# A minibinder along the edge of a DNA-binding protein

The binder covered an exposed strand of its target, the loops nearby and parts of two helices. The target was a DNA-binding protein, possibly a single domain of it.

Target sequence: MSTPDNGGVKTLAIRLQPEVHQQLVIIASLRSTTITEEIRQAIEAHIATVKSSTDLASKADGVLETIEREAADRRAAIASLFGDGTTPAAAPKGRGRKPAADA

Starting binder, 89 residues: SLEIVISKKGLTEKLKEKVFDLFDEFAEEFDEKAEDSAVLLFVFPYPDRIIIYVDAPERLRNVTDDFISRLRSDLEKNGVKITVRPEPN

In silico complex, binder last:
Amino acid sequence: MSTPDNGGVKTLAIRLQPEVHQQLVIIASLRSTTITEEIRQAIEAHIATVKSSTDLASKADGVLETIEREAADRRAAIASLFGDGTTPAAAPKGRGRKPAADA
Amino acid sequence: SLEIVISKKGLTEKLKEKVFDLFDEFAEEFDEKAEDSAVLLFVFPYPDRIIIYVDAPERLRNVTDDFISRLRSDLEKNGVKITVRPEPN
């Protein structure tokens, strides 16, 4: 059985049922393409569909919320250690006006 | 890309296994040599034939040719017919 190499997998080897082949022959003929191109497009379309899925997006949002909450907790802890009412590192970076370090 | 048809009336499971073993061997070689290029290999096992599609960049033509040569060398003595043509549409 072919096992893809982790950091550089460039080969996809798939065994498919004859019924799928028969359908792909007809589709490719009607669309003036090849069977391999139809399969490539089907894979890309499936990935696009999954990426736009509300369920998957909701799961990704949950992960992002956890990351953001942890980051916010870390920032708050740092701010408490240095006694800042507001986080100076979050102030406008390029400070063309008086440096906020005095404020 | 290429269509390879491996056929014999009453194609035995043992002969199919030889085809699959060769296919797996060469899938590994394609993977080793693919670098930045995608290689797509599809196998459709019918009762009396196996149809393989090889979609690989031209620079790997020698690997494709070696695969076909090995199929012929290992299987034609068993009465297997092997035809190779550009993929039809």

The binder's second strand paired with the target strand, flanked by its first helix and third strand. All structures and changes in binding were computed, not measured. Each trial was built on and compared with the best design so far, called the reference.

## Trial 1

Phenylalanine went in place of Val43, which paired backbones with target Ile14 and Leu16 and rested against Arg15. The call: predicted binding was up, and this became the reference.

Those contacts persisted, while binder Glu17 gained a salt bridge to target Arg15 and binder Tyr46 reached target Gln22. The larger side chain may have helped position the arginine.

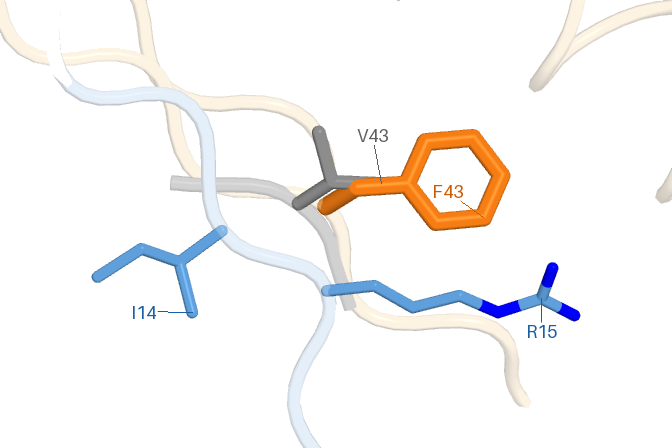
Phenylalanine (orange) in place of Val43 (gray), with target Ile14 and Arg15 (blue). Only one of the repeated predictions is pictured each time, with dashes for its possible hydrogen bonds; some don't hold up in repeat predictions, and the text doesn't count them.

## Trial 2

Glutamate went in place of Tyr53, which hydrogen-bonded to target His21 from the third strand and also touched Ile35 and Thr36. Computed for this replacement: far weaker binding.

No reliable complex emerged. A charged group probably could not substitute for the ring's packing.

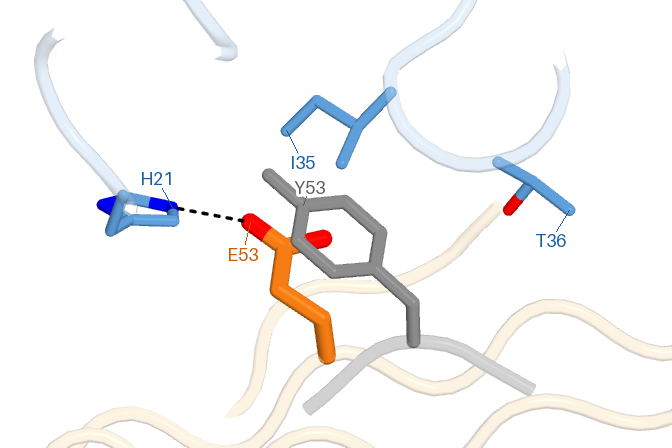
Glutamate in place of Tyr53, with target His21, Ile35 and Thr36.

## Trial 3

Valine went in place of Phe42, a second-strand residue lying against target Ile14, Thr36 and Ile39. With it swapped in, the design ended up a far stronger predicted binder and became the reference.

Val42 met target Ile14, Leu16 and Ile39, and binder Leu40 now reached target Thr36 and Ile39. The smaller, strand-favoring side chain probably let these surfaces settle together.

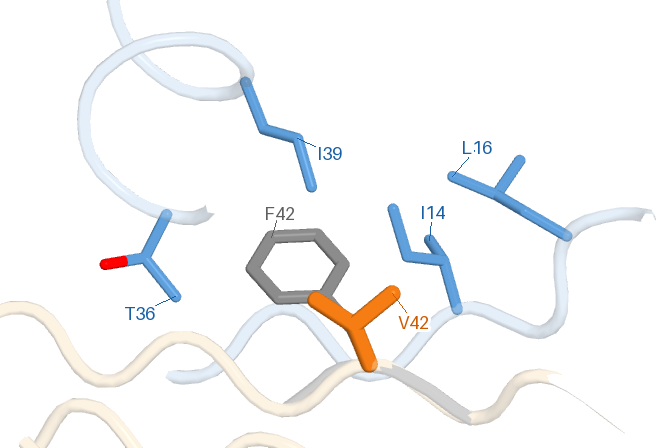
Valine in place of Phe42, with target Ile14, Leu16, Thr36 and Ile39.

## Trial 4

Tyrosine went in place of Phe20, which leaned on target Arg15 from the first helix. I called it about neutral for predicted binding, and the reference stood.

Tyr20 also lay against the arginine, its hydroxyl apparently adding little. Binder Tyr46 lost its hydrogen bond to the backbone of target Pro18.

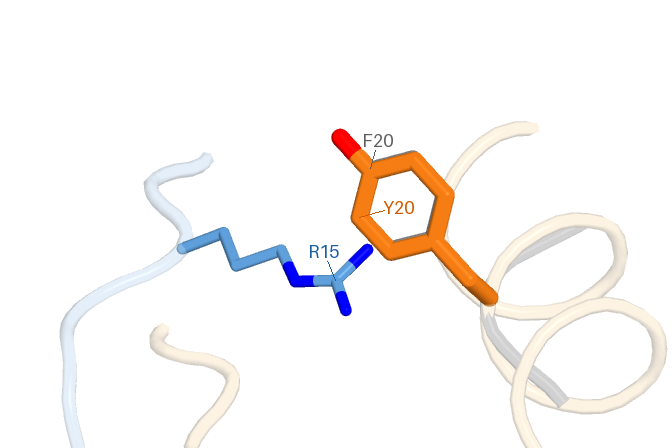
Tyrosine in place of Phe20, with target Arg15.

## Trial 5

Tryptophan went in place of Glu35, a loop residue that grazed target Lys10. Incorporating it was predicted to reduce affinity sharply.

The binder could not be placed with confidence. The original contact was too faint to explain so large a loss.

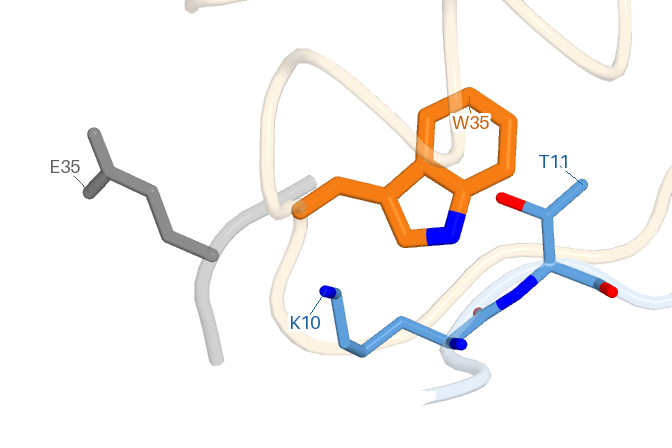
Tryptophan in place of Glu35, laid onto the earlier design's pose, with target Lys10 and Thr11.

## Trial 6

Aspartate went in place of Leu40, a second-strand residue nestled among target Leu12, Thr36, Ile39 and Arg40. Against the target, this variant showed a large loss in predicted affinity.

Asp40 formed a salt bridge with Arg40 but left Ile39. Binder Val42 lost target Leu16 and binder Tyr46 its bond to target Pro18, although binder Asp55 gained a hydrogen bond to target Thr36. The new polar contacts probably could not repay putting charge in a hydrophobic patch.

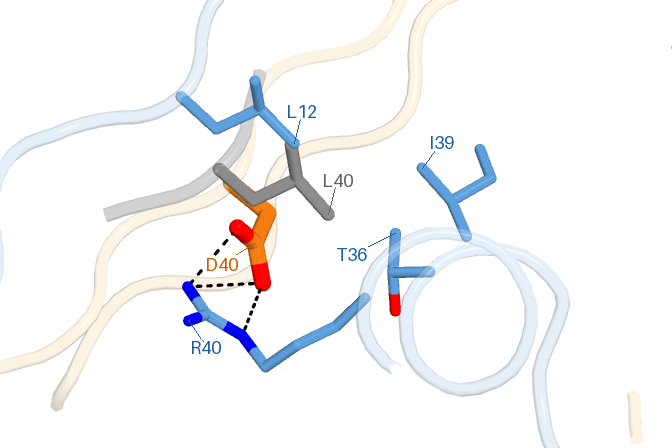
Aspartate in place of Leu40, with target Leu12, Thr36, Ile39 and Arg40.

## Trial 7

Isoleucine went in place of Tyr46, which lay against target Pro18 and His21, hydrogen-bonding to the proline's backbone and to the histidine. The call: predicted binding was far down.

Ile46 touched both residues but bonded to neither, and binder Ile51 came against target His21. Nonpolar contact alone seemed insufficient at this end of the strand.

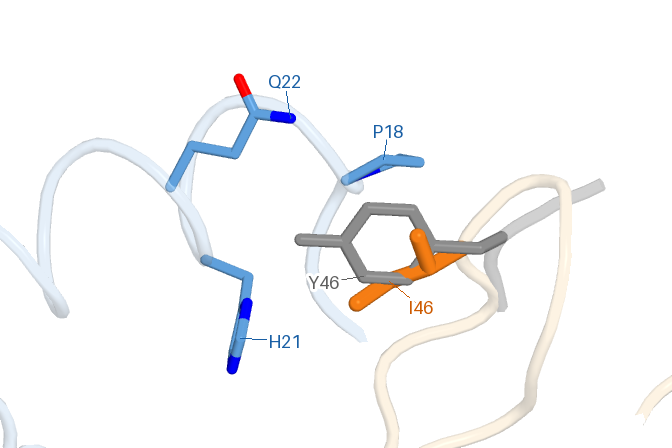
Isoleucine in place of Tyr46, with target Pro18, His21 and Gln22.

## Trial 8

Glutamine went in place of Ala27, a first-helix residue just brushing target Thr11 and Ala13. Computed for this replacement: essentially unaltered binding, so alanine stayed.

Gln27 hydrogen-bonded to the Thr11 backbone, and the backbone of binder Ala38 to target Arg40. Binder Asp31 and Leu41 lost contacts with Thr11, perhaps cancelling those gains.

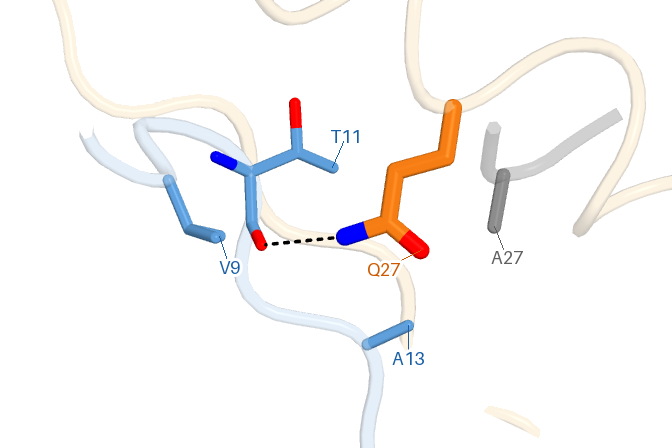
Glutamine in place of Ala27, with target Val9, Thr11 and Ala13.

## Trial 9

Aspartate went in place of Phe20, methionine in place of Phe30 and leucine in place of Phe43. The rings at 20 and 43 had flanked target Arg15, while Phe30 skimmed target Thr11. The design ended up a stronger predicted binder and became the reference.

Asp20 made a salt bridge and a backbone hydrogen bond to Arg15, which also gained packing from binder Phe23 and a salt bridge from binder Asp24, but lost binder Pro45. The Met30 backbone bonded to Thr11, and Leu43 kept its predecessor's contacts. Surrounding the arginine with acids plausibly helped, but no replacement was tested alone.

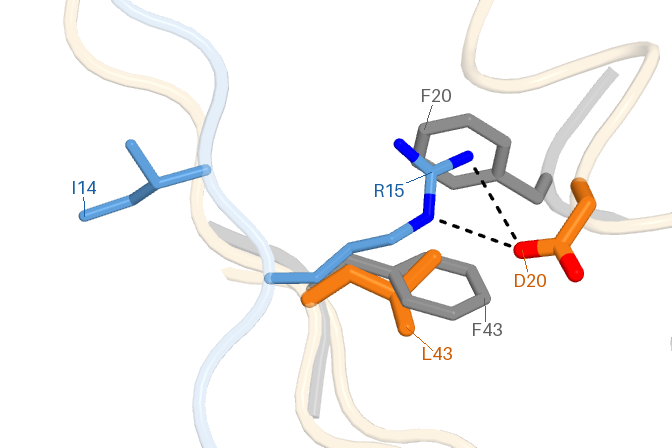
Leucine in place of Phe43 and aspartate in place of Phe20, with target Ile14 and Arg15.

## Trial 10

Glutamate went in place of Asp20, the salt-bridge partner of target Arg15. I called it roughly neutral for modelled binding, and aspartate stayed.

Glu20 kept the bridge but lost the backbone hydrogen bond, while binder Asp31 gained contacts with target Val9 and Lys10. Either acid seemed to suit the arginine.

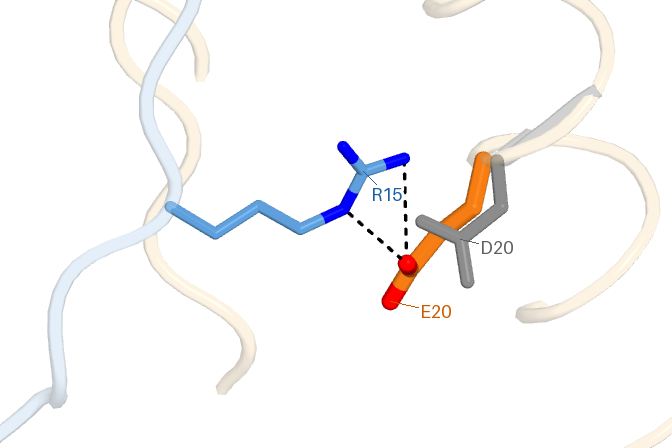
Glutamate in place of Asp20, with target Arg15.

## Trial 11

Tyrosine went in place of Glu35, now in faint contact with target Val9. Incorporating it was predicted to leave affinity about the same, and the reference stood.

Tyr35 only grazed target Lys10, and the backbone of binder Ala38 bonded to target Arg40. This loop could therefore hold an aromatic ring, although tryptophan had fared badly in an earlier reference.

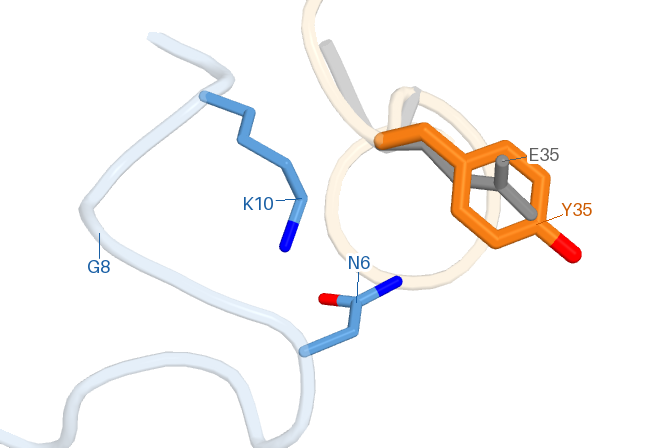
Tyrosine in place of Glu35, with target Asn6, Gly8 and Lys10.

## Trial 12

Asparagine went in place of Asp31, proline in place of Val39 and glutamate in place of Pro45. Asp31 had hydrogen-bonded to target Thr11, Val39 had touched Thr11 and paired with target Leu12, and Pro45 had skimmed target Leu16 and Pro18. The variant showed a large loss in computed affinity.

Those contacts survived, and Asn31 added target Lys10. Binder Asp20 lost its backbone bond to target Arg15, while binder Ala38 gained one to target Arg40. The contacts explained little. Proline may have strained the pairing strand, but its effect was not isolated.

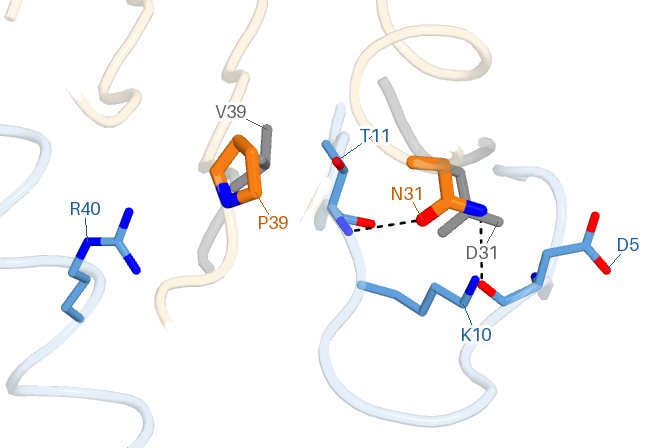
Asparagine in place of Asp31 and proline in place of Val39, with target Asp5, Lys10, Thr11 and Arg40.

## Trial 13

Threonine went in place of Asp31, glutamine in place of Glu35 and arginine in place of Tyr46. On the target, the old residues had respectively bonded to Thr11, brushed Val9, and bonded to Pro18 and His21. The call: predicted binding was steeply down.

Thr31 kept only its own backbone's bond to Thr11, and Gln35 grazed target Lys10. Arg46 held His21 and reached target Gln22 but lost the Pro18 bond, while binder Phe44 gained target Val20. The losses at either 31 or 46 could have been responsible.

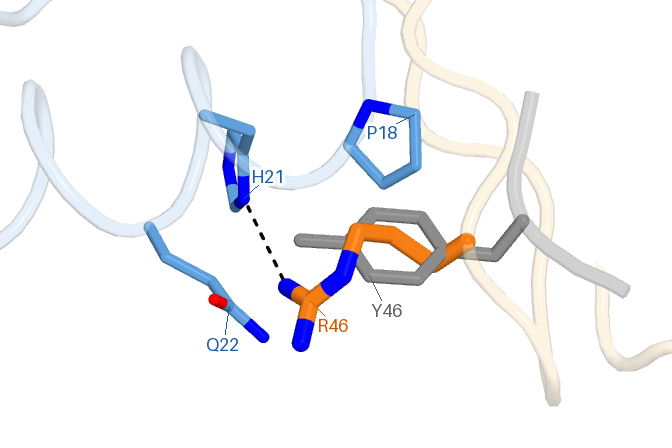
Arginine in place of Tyr46, with target Pro18, His21 and Gln22.

## Trial 14

Tryptophan went in place of Asp36, a loop residue scarcely reaching target Val9. Computed for this replacement: much the same binding, so it was not kept.

Trp36 merely brushed target Lys10, and the backbone of binder Ala38 bonded to target Arg40. The large ring apparently found little surface to cover.

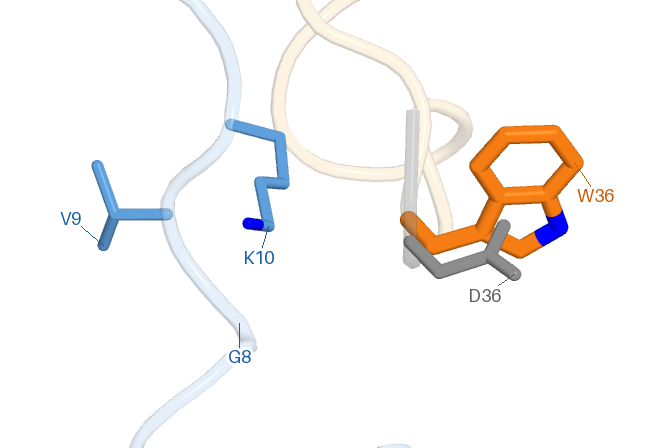
Tryptophan in place of Asp36, with target Gly8, Val9 and Lys10.

## Trial 15

Serine went in place of Tyr46, the partner of target Pro18 and His21. With it swapped in, the design ended up a far weaker predicted binder.

No dependable pose was found. Serine retained a hydroxyl but presumably lacked the ring's reach and packing surface.

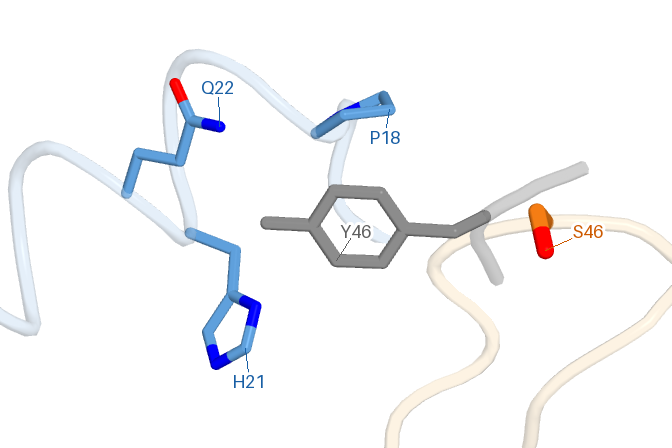
Serine in place of Tyr46, with target Pro18, His21 and Gln22.

## Trial 16

Isoleucine went in place of Leu41, leucine in place of Phe44 and tyrosine in place of Asp55. Leu41 had touched target Thr11 and Ala13 while pairing with Leu12 and Ile14. Phe44 had covered target Leu16 and His21, and Asp55 had met target Thr36 and formed a salt bridge with Arg40. I called the combination a heavy loser for predicted binding.

The binder's placement became uncertain. Altered strand packing or removal of the salt bridge might have contributed, but they could not be separated.

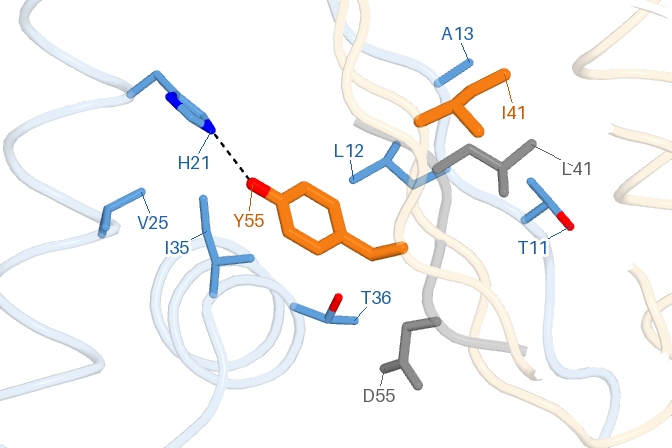
Isoleucine in place of Leu41 and tyrosine in place of Asp55, with target residues including Thr11, Ala13, His21 and Thr36.

## The final design

The best design came from trial 9 and was predicted to bind far better than the start, with a confidently modelled interface. It carried aspartate in place of Phe20, methionine in place of Phe30, valine in place of Phe42 and leucine in place of Val43.

Final sequence: SLEIVISKKGLTEKLKEKVDDLFDEFAEEMDEKAEDSAVLLVLFPYPDRIIIYVDAPERLRNVTDDFISRLRSDLEKNGVKITVRPEPN

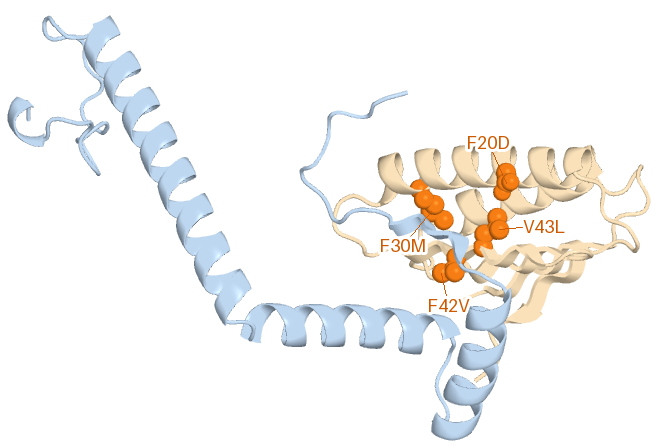
The final complex, with the target pale blue, the binder pale orange and side chains differing from the start as orange spheres.

## What this target wanted

The predictions favored a binder strand whose residues 39, 41 and 43 paired backbones with target Leu12, Ile14 and Leu16. Between them, leucine at 40 and compact valine at 42 suited the hydrophobic patch around target Ile39. Binder tyrosines at 46 and 53 supplied both packing and hydrogen bonds around target His21, assisted by packing from Phe44. At target Arg15, the favored design combined acids at binder positions 20 and 24 with nonpolar side chains at 23 and 43.

The predictions disfavored acids at binder positions 40 and 53, phenylalanine at 42, isoleucine or serine at 46, and tryptophan at 35. Proline at 39 remained suspect, though untested alone, and larger rings in the loop at 35 and 36 brought no predicted gain.